# Designing a minibinder against a carboxypeptidase regulatory-like domain-containing protein

The target is a carboxypeptidase regulatory-like domain-containing protein from Bacteria candidate phyla.

Target sequence: MTAKWARALAFCIAGLALASTATAEHEVFYRYVVLGYVKDVKGTPLRGVTVEVIREKTGFSYLAETDGEGFYVIVSRLGDESAGERLRVKAESQSTTIVARFDPQNHALERGTRLDFLGKKAVERPTWFASTLKRFLAR

Starting binder: MLLETLEEFYEYLIEQGFKNMSDKELYKIFEEFSKDLSDEDKEILLQFFDFVLLAKRAGSEGKLRHFYRMFRRFISQ

A model of the two together, with the target as the first chain:
């Protein structure tokens, strides 16, 4: 087991204990999705890239890999209390910080954002999240 | 062990037709497979469970297989 998984476990114990008091752990309001593309400076998709989302508050780490189109999807566990929380997102040698923005009283809509790594720049596209997720789910 | 549990959970989901199950039914299955795991291993399997829900929303066995292979690699490192 890698150190990243051990670090995630240490902080998720507290989160898991909180979640164990509710029967709704399968609901969308326990999650925050980060998705997007990783491409080099020439616009070439980079596949097999590990993308990591780290909750800065706890150090919890969530991982995924990019596919053949350079697309990744990471599902992190953030609840209502985590609205406005800072997330560090890493891909290769790049790192950026985003804010988990959502309405904590809306329990119906999927929560998340789109974050693209385009060459040396990370570009957040929150208004494209829902359509990008819908397109991914339809494929 | 965790790797064996991951594999058994994945195979069960394929065999039983996870795409036709409710999110609540899937969570109960996760709880059953994870009940004897350590807290550390339960957390790892829970992260995979979130991908199961995503693959179910896509109606895609292929997406679930991709997520399973990804997690298998992460665990085996």
């Amino acid at each position: 087991m890698t150190a990243k998984w051990a670090r995630a476990l240490a902080f998720c114990i507290a989160g898991l204990a909180l979640a164990s008091t509710a029967t709704a752990e399968h609901e969308v309001f326990y999650r925050y999705v980060v998705l997007g593309y990783v491409k080099d400076v020439k616009g070439t998709p980079l596949r097999g890239v590990t993308v990591e989302v780290i909750r800065e508050k706890t150090g919890f780490s969530y991982l995924a890999e990019t596919d053949g189109e350079g697309f990744y999807v990471i599902v992190s566990r953030l609840g209502d209390e985590s609205a406005g929380e800072r997330l560090r997102v890493k891909a290769e040698s790049q790192s950026t910080t985003i804010v988990a923005r959502f309405d904590p009283q809306n329990h119906a809509l999927e929560r998340g954002t789109r974050l693209d790594f385009l060459g040396k720049k990370a570009v957040e596209r929150p208004t494209w999240f829902a359509s990008t997720l819908k397109r991914f789910l339809a494929r | 062990m965790l790797l064996e549990t991951l594999e058994e959970f994945y195979e069960y989901l394929i065999e039983q037709g996870f795409k036709n199950m409710s999110d609540k039914e899937l969570y109960k299955i996760f709880e059953e497979f994870s009940k004897d795991l350590s807290d550390e291993d339960k957390e790892i399997l829970l992260q995979f469970f979130d991908f199961v829900l995503l693959a179910k929303r896509a109606g895609s066995e292929g997406k679930l297989r991709h997520f399973y292979r990804m997690f298998r690699r992460f665990i085996s490192q």

All structures and binding changes here come from a prediction model, not from laboratory measurement.

## 1. F49L, D50E and F71P

Problem: Binder Asp50 forms a salt bridge with target Arg77, Phe49 grazes that arginine, and Phe71 has no steady target contact. What do F49L, D50E and F71P do together?

Solution: Predicted binding is greatly reduced. The pose shifts, and Glu50 pairs with target Arg31 instead. The longer acid may fit poorly, or proline may disrupt binder helix 4.

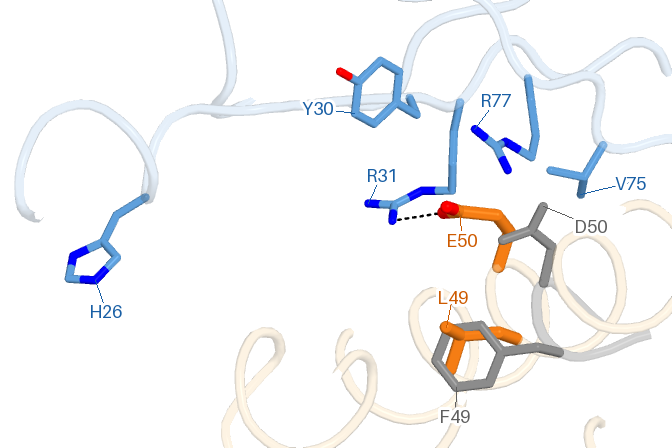
D50E and F49L near target Arg31, Val75 and Arg77, with old side chains gray, new ones orange and target residues blue. Throughout, dashed lines are the polar contacts of just the one model drawn; only those that persist from model to model count as bonds in the text.

## 2. F51H

Problem: Binder Phe51, in helix 3, packs against target Val73 and Val75. How does F51H compare?

Solution: Predicted binding is essentially unchanged, and the starting design stays. His51 still touches Val75 and hydrogen-bonds to the Val73 backbone, perhaps offsetting lost hydrophobic packing.

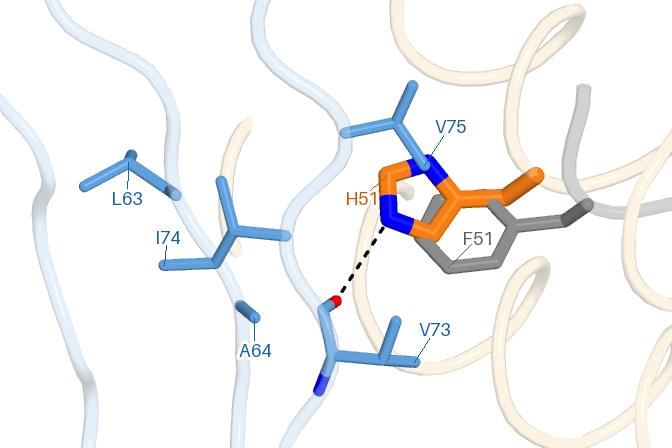
F51H beside target Val73, Ile74 and Val75.

## 3. L2V, L46E and A58Y

Problem: Binder Leu46 rests on target Arg77 and Ala58 on target Leu137, while Leu2 has no stable contact. What follows from L2V, L46E and A58Y?

Solution: The variant is far inferior by the score and cannot be placed reliably. Tyrosine may crowd Leu137, though any of the mutations could be responsible.

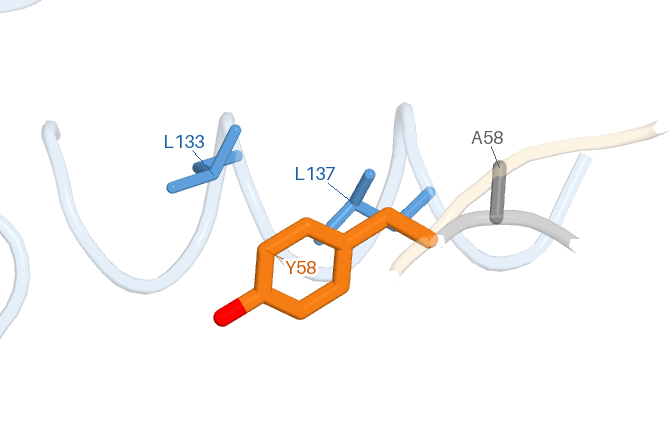
A58Y near target Leu133 and Leu137, overlaid on the earlier pose.

## 4. Y27Q

Problem: Binder Tyr27, in helix 2, has no lasting contact with the target. Does Y27Q matter?

Solution: Predicted affinity falls. The binder shifts, although Gln27 makes no lasting contact either. The contacts leave this loss unexplained.

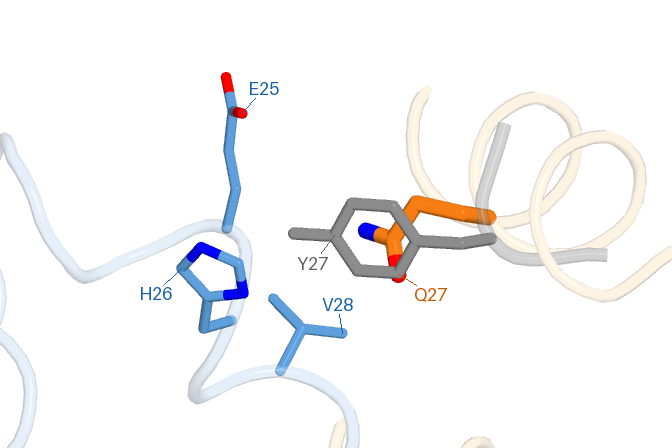
Y27Q near target Glu25, His26 and Val28.

## 5. K63R

Problem: Binder Lys63, in helix 4, packs on target Phe136 and hydrogen-bonds to the backbone of Phe136 and Arg139. What happens with K63R?

Solution: The mutation is computed to be highly unfavorable, leaving the pose uncertain. Charge is preserved, so the site probably depends on the size and geometry of lysine's amine.

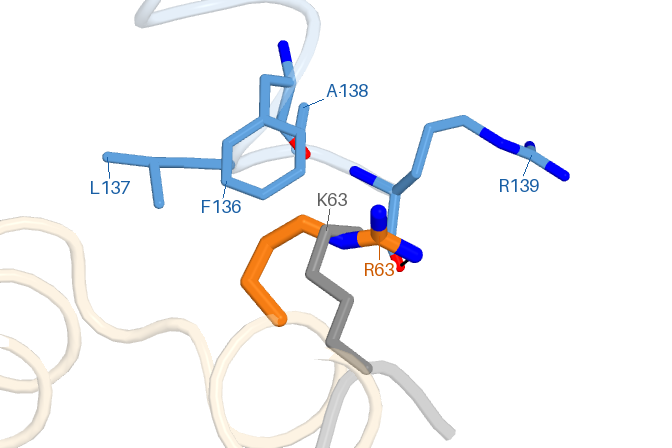
K63R beside target Phe136 and Arg139.

## 6. R57Q

Problem: Binder Arg57, in helix 3, forms a salt bridge with target Glu110 and touches Leu137. What is the effect of R57Q?

Solution: Predicted affinity rises sharply, making this the best design so far. In a shifted pose, Gln57 packs on target His26 and Leu137 and hydrogen-bonds to Arg31, while binder Tyr27 gains a hydrogen bond to target Arg77. A neutral amide plausibly sits beside Arg31 more comfortably than another positive charge.

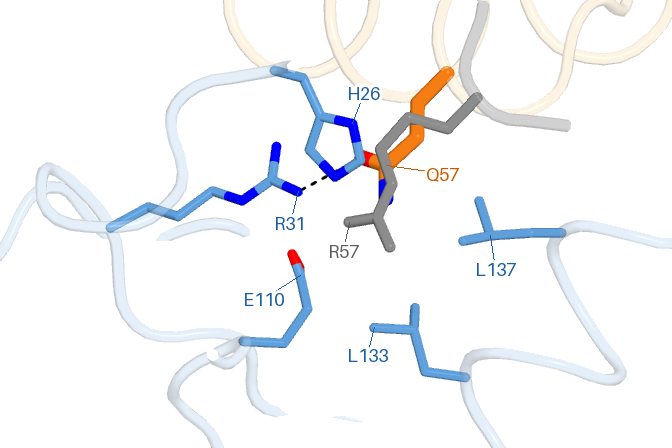
R57Q among target His26, Arg31, Glu110 and Leu137.

## 7. D50E, L53D and A58D

Problem: Binder Asp50 pairs with target Arg77, Leu53 brushes target Tyr30, and Ala58 meets target Leu137. How do D50E, L53D and A58D fare on the R57Q design?

Solution: They are predicted to diminish binding severely, and no dependable pose emerges. Placing a charge against hydrophobic Leu137 may be costly, as may lengthening Asp50.

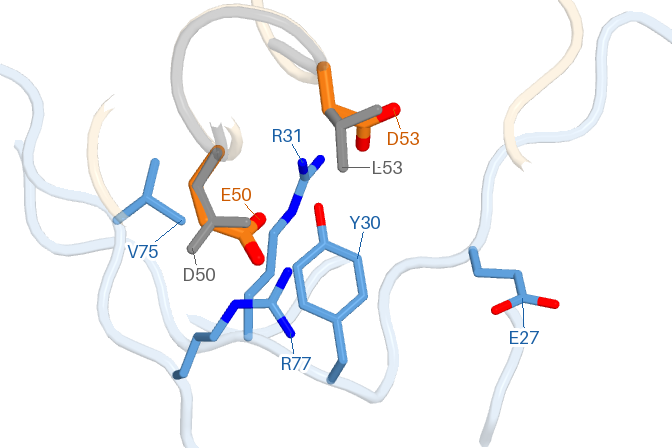
D50E and L53D near target Tyr30, Arg31 and Arg77, overlaid on the earlier pose.

## 8. E43Q

Problem: Binder Glu43, in helix 3, holds no steady target contact. What does removing its charge with E43Q do?

Solution: Predicted binding is about level, so the mutation is not kept. Gln43 only skims target Leu9 and Tyr62, suggesting the charge contributes little.

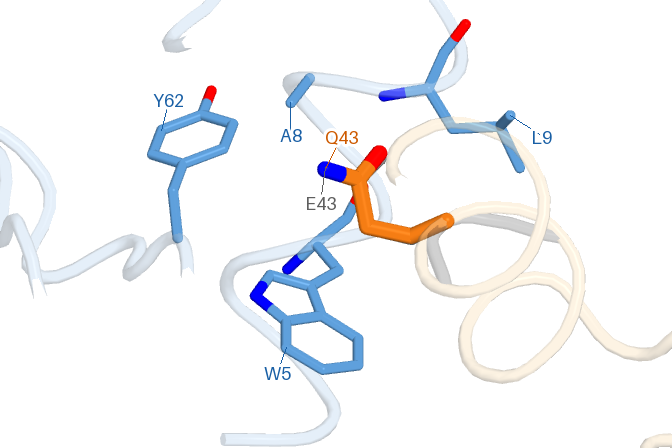
E43Q near target Leu9 and Tyr62, with the old binder overlaid on the new pose.

## 9. F51H with Gln57

Problem: In the R57Q design, binder Phe51 packs on target Val73. How does F51H behave in this setting?

Solution: Predicted binding is reduced. His51 again bonds to the Val73 backbone and touches Val75, but binder Leu54 slides from target Phe136 and Leu137 toward Val75. Histidine's value apparently depends on the surrounding residues.

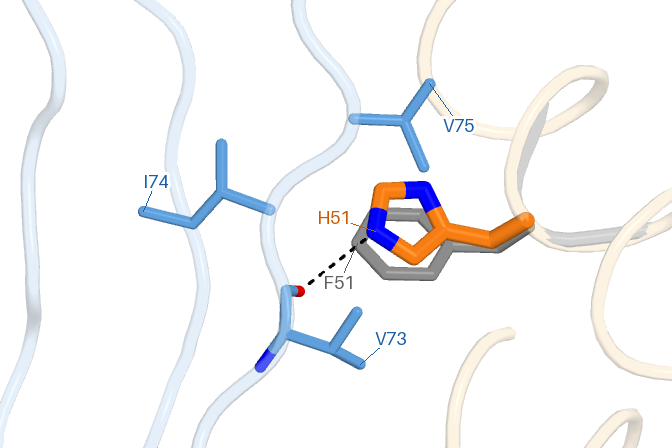
F51H beside target Val73 and Val75, with the old binder overlaid on the new pose.

## 10. D50N, F51L and L54I

Problem: Binder Asp50 contacts target Val75 and Arg77, Phe51 contacts target Val73, and Leu54 contacts target Val73, Phe136 and Leu137. What comes of D50N, F51L and L54I?

Solution: Predicted affinity falls steeply, with no trustworthy pose. Asparagine cannot form the salt bridge, and the reshaped hydrophobic side chains may fit less well, but these effects cannot be separated.

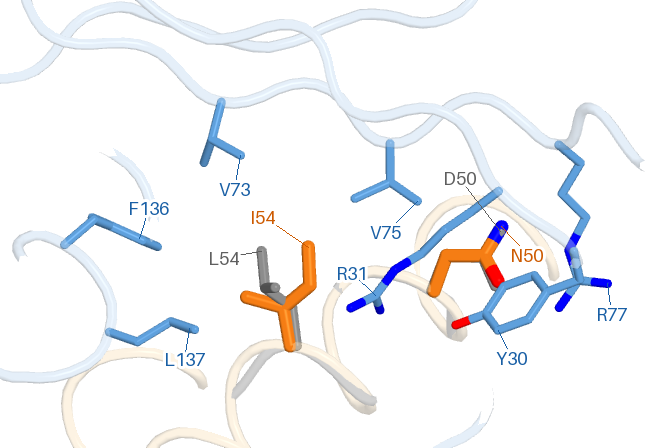
L54I and D50N near target Val73, Arg77 and Phe136, overlaid on the earlier pose.

## 11. D50T

Problem: Binder Asp50 lies against target Val75 and makes a salt bridge with Arg77. What does D50T do alone?

Solution: It is far inferior by the score. Thr50 touches both residues but has no salt bridge, and in the shifted pose binder Tyr27 loses its hydrogen bond to Arg77. Taken with the glutamate and asparagine variants, this suggests a need for a short acid.

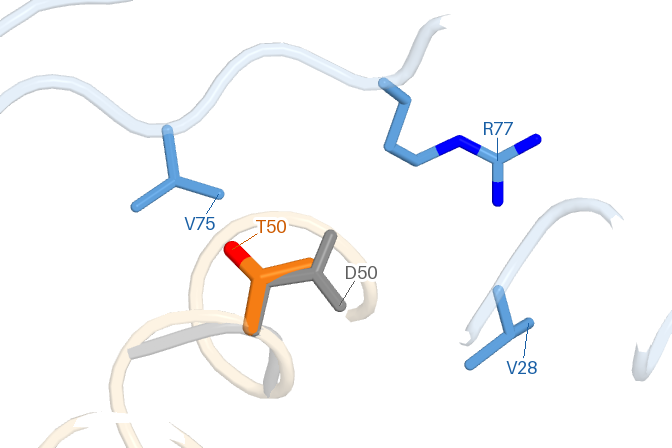
D50T beside target Val75 and Arg77, with the old binder overlaid on the new pose.

## 12. F51H, F71W and F74L

Problem: Binder Phe51 touches target Val73, Phe74 touches target Leu63 and Ala64, and Phe71 has no steady partner. How do F51H, F71W and F74L combine?

Solution: Predicted binding is improved, and all three join Gln57 in the best design so far. His51 bonds to the target's Val73 backbone, Trp71 reaches Leu63, and Leu74 retains Ala64. As the pose shifts, binder Gln47 gains a hydrogen bond to the target's Leu63 backbone. Since F51H alone is unfavorable on this background, the gain probably needs one or both helix 4 mutations.

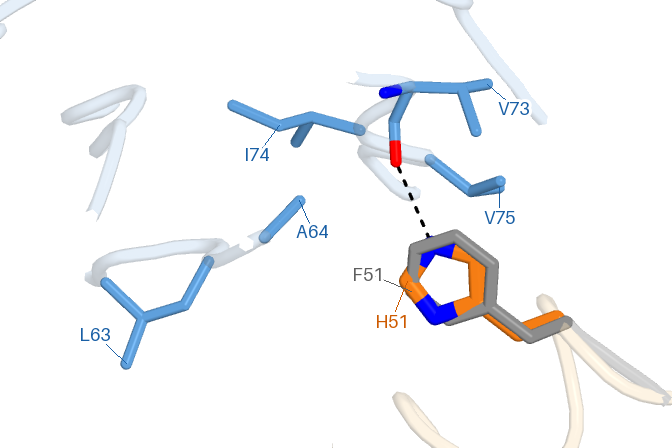
F51H near target Leu63, Ala64 and Val73, with the old binder overlaid on the new pose.

## 13. E8W, K24H and K28F

Problem: Binder Lys24 and Lys28 lightly touch target Ser20 and Leu16, respectively, and Glu8 has no stable contact. What do E8W, K24H and K28F change?

Solution: Predicted affinity holds about steady, and none is carried forward. His24 still grazes Ser20, while Trp8 and Phe28 find no partner. These positions seem peripheral.

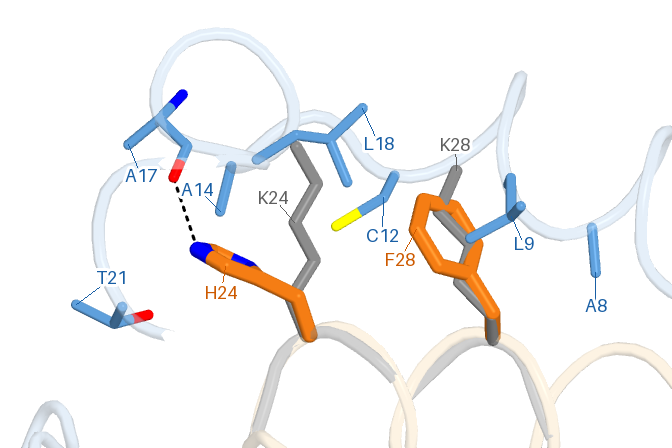
K28F and K24H near target Ala17, Leu18 and Thr21, with the old binder overlaid on the new pose.

## 14. E11Q, K63E and R73Y

Problem: Binder Lys63 bonds to the target backbone at Phe136 and Arg139, binder Arg73 pairs with target Glu65, and Glu11 lacks steady contacts. What results from E11Q, K63E and R73Y?

Solution: The combination is computed to be strongly unfavorable. Glu63 gains a salt bridge with target Arg139 but loses the backbone bonds, and Tyr73 touches Glu65 without a salt bridge. Either loss could outweigh the new pairing.

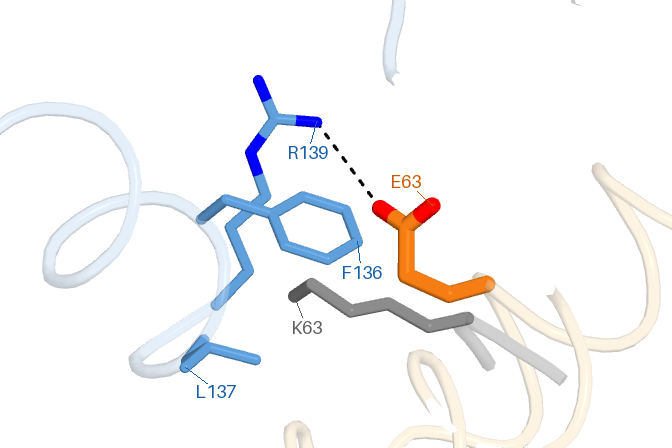
K63E beside target Phe136, Leu137 and Arg139.

## 15. E32I, E43R and M70I

Problem: Binder Glu43 now packs on target Phe60, Met70 covers target Ala64 and Glu65, and Glu32 has no lasting contact. How do E32I, E43R and M70I perform?

Solution: They are predicted to diminish binding. Arg43 leaves Phe60, Ile70 keeps only Glu65, and binder Leu74 also loses Ala64. Thinner packing along this target strand may explain the decline.

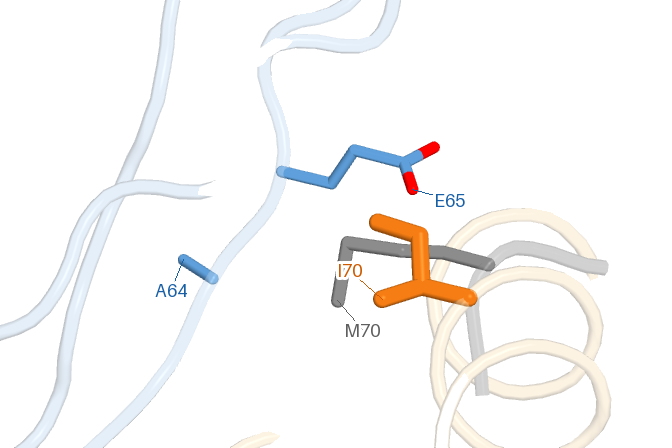
M70I beside target Ala64 and Glu65.

## 16. E8V

Problem: Binder Glu8, in helix 1, makes no steady target contact. What difference does E8V make?

Solution: Predicted binding is practically unchanged, and the mutation is not adopted. Val8 also stays clear of the target, which probably explains the tolerance.

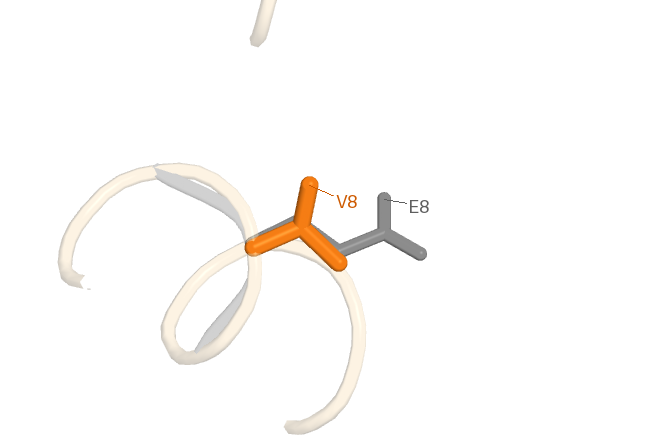
E8V, with the old binder overlaid on the new pose and no target residue close enough to draw.

## What the target wants from a binder

The best design overall is variant 12, carrying F51H, R57Q, F71W and F74L. Its modelled interface is confident, and its predicted binding is far better than the starting design's.

Final binder: MLLETLEEFYEYLIEQGFKNMSDKELYKIFEEFSKDLSDEDKEILLQFFDHVLLAKQAGSEGKLRHFYRMWRRLISQ

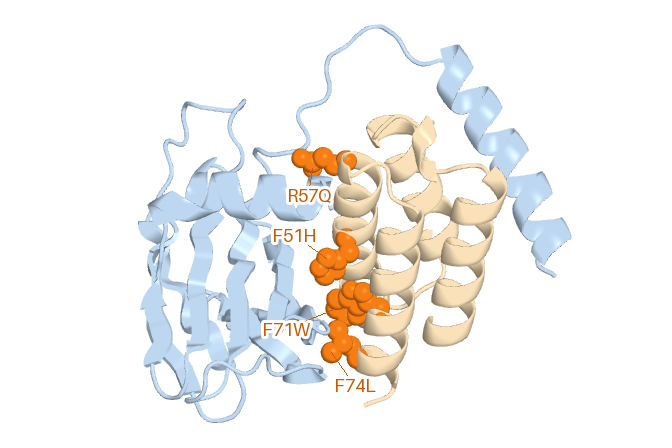
The final complex, with the target pale blue, the binder pale orange and side chains that differ from the start as orange spheres.

Binder helices 3 and 4 carry most of the interface. The predictions favor a short acid at position 50 for target Arg77, a neutral amide at 57 for target Arg31, and lysine at 63 for the backbone at the target's C-terminal end. They also favor retaining binder Tyr27, which hydrogen-bonds to target Arg77.

Around these polar contacts, the preferred design places hydrophobic Leu54 and Phe67 against target Val73, small Ala58 against target Leu137, and Met70, Trp71 and Leu74 along target residues 63 to 65, where binder Arg73 pairs with Glu65. Histidine at binder position 51 is favored only in company with Trp71 and Leu74.

The predictions argue against replacing binder Asp50 or Lys63, even with a residue of the same charge. Bulk or charge at 58 and proline at 71 also look risky, though they appear only in combinations. Changes at binder positions 8, 24 and 28 offer little computed benefit.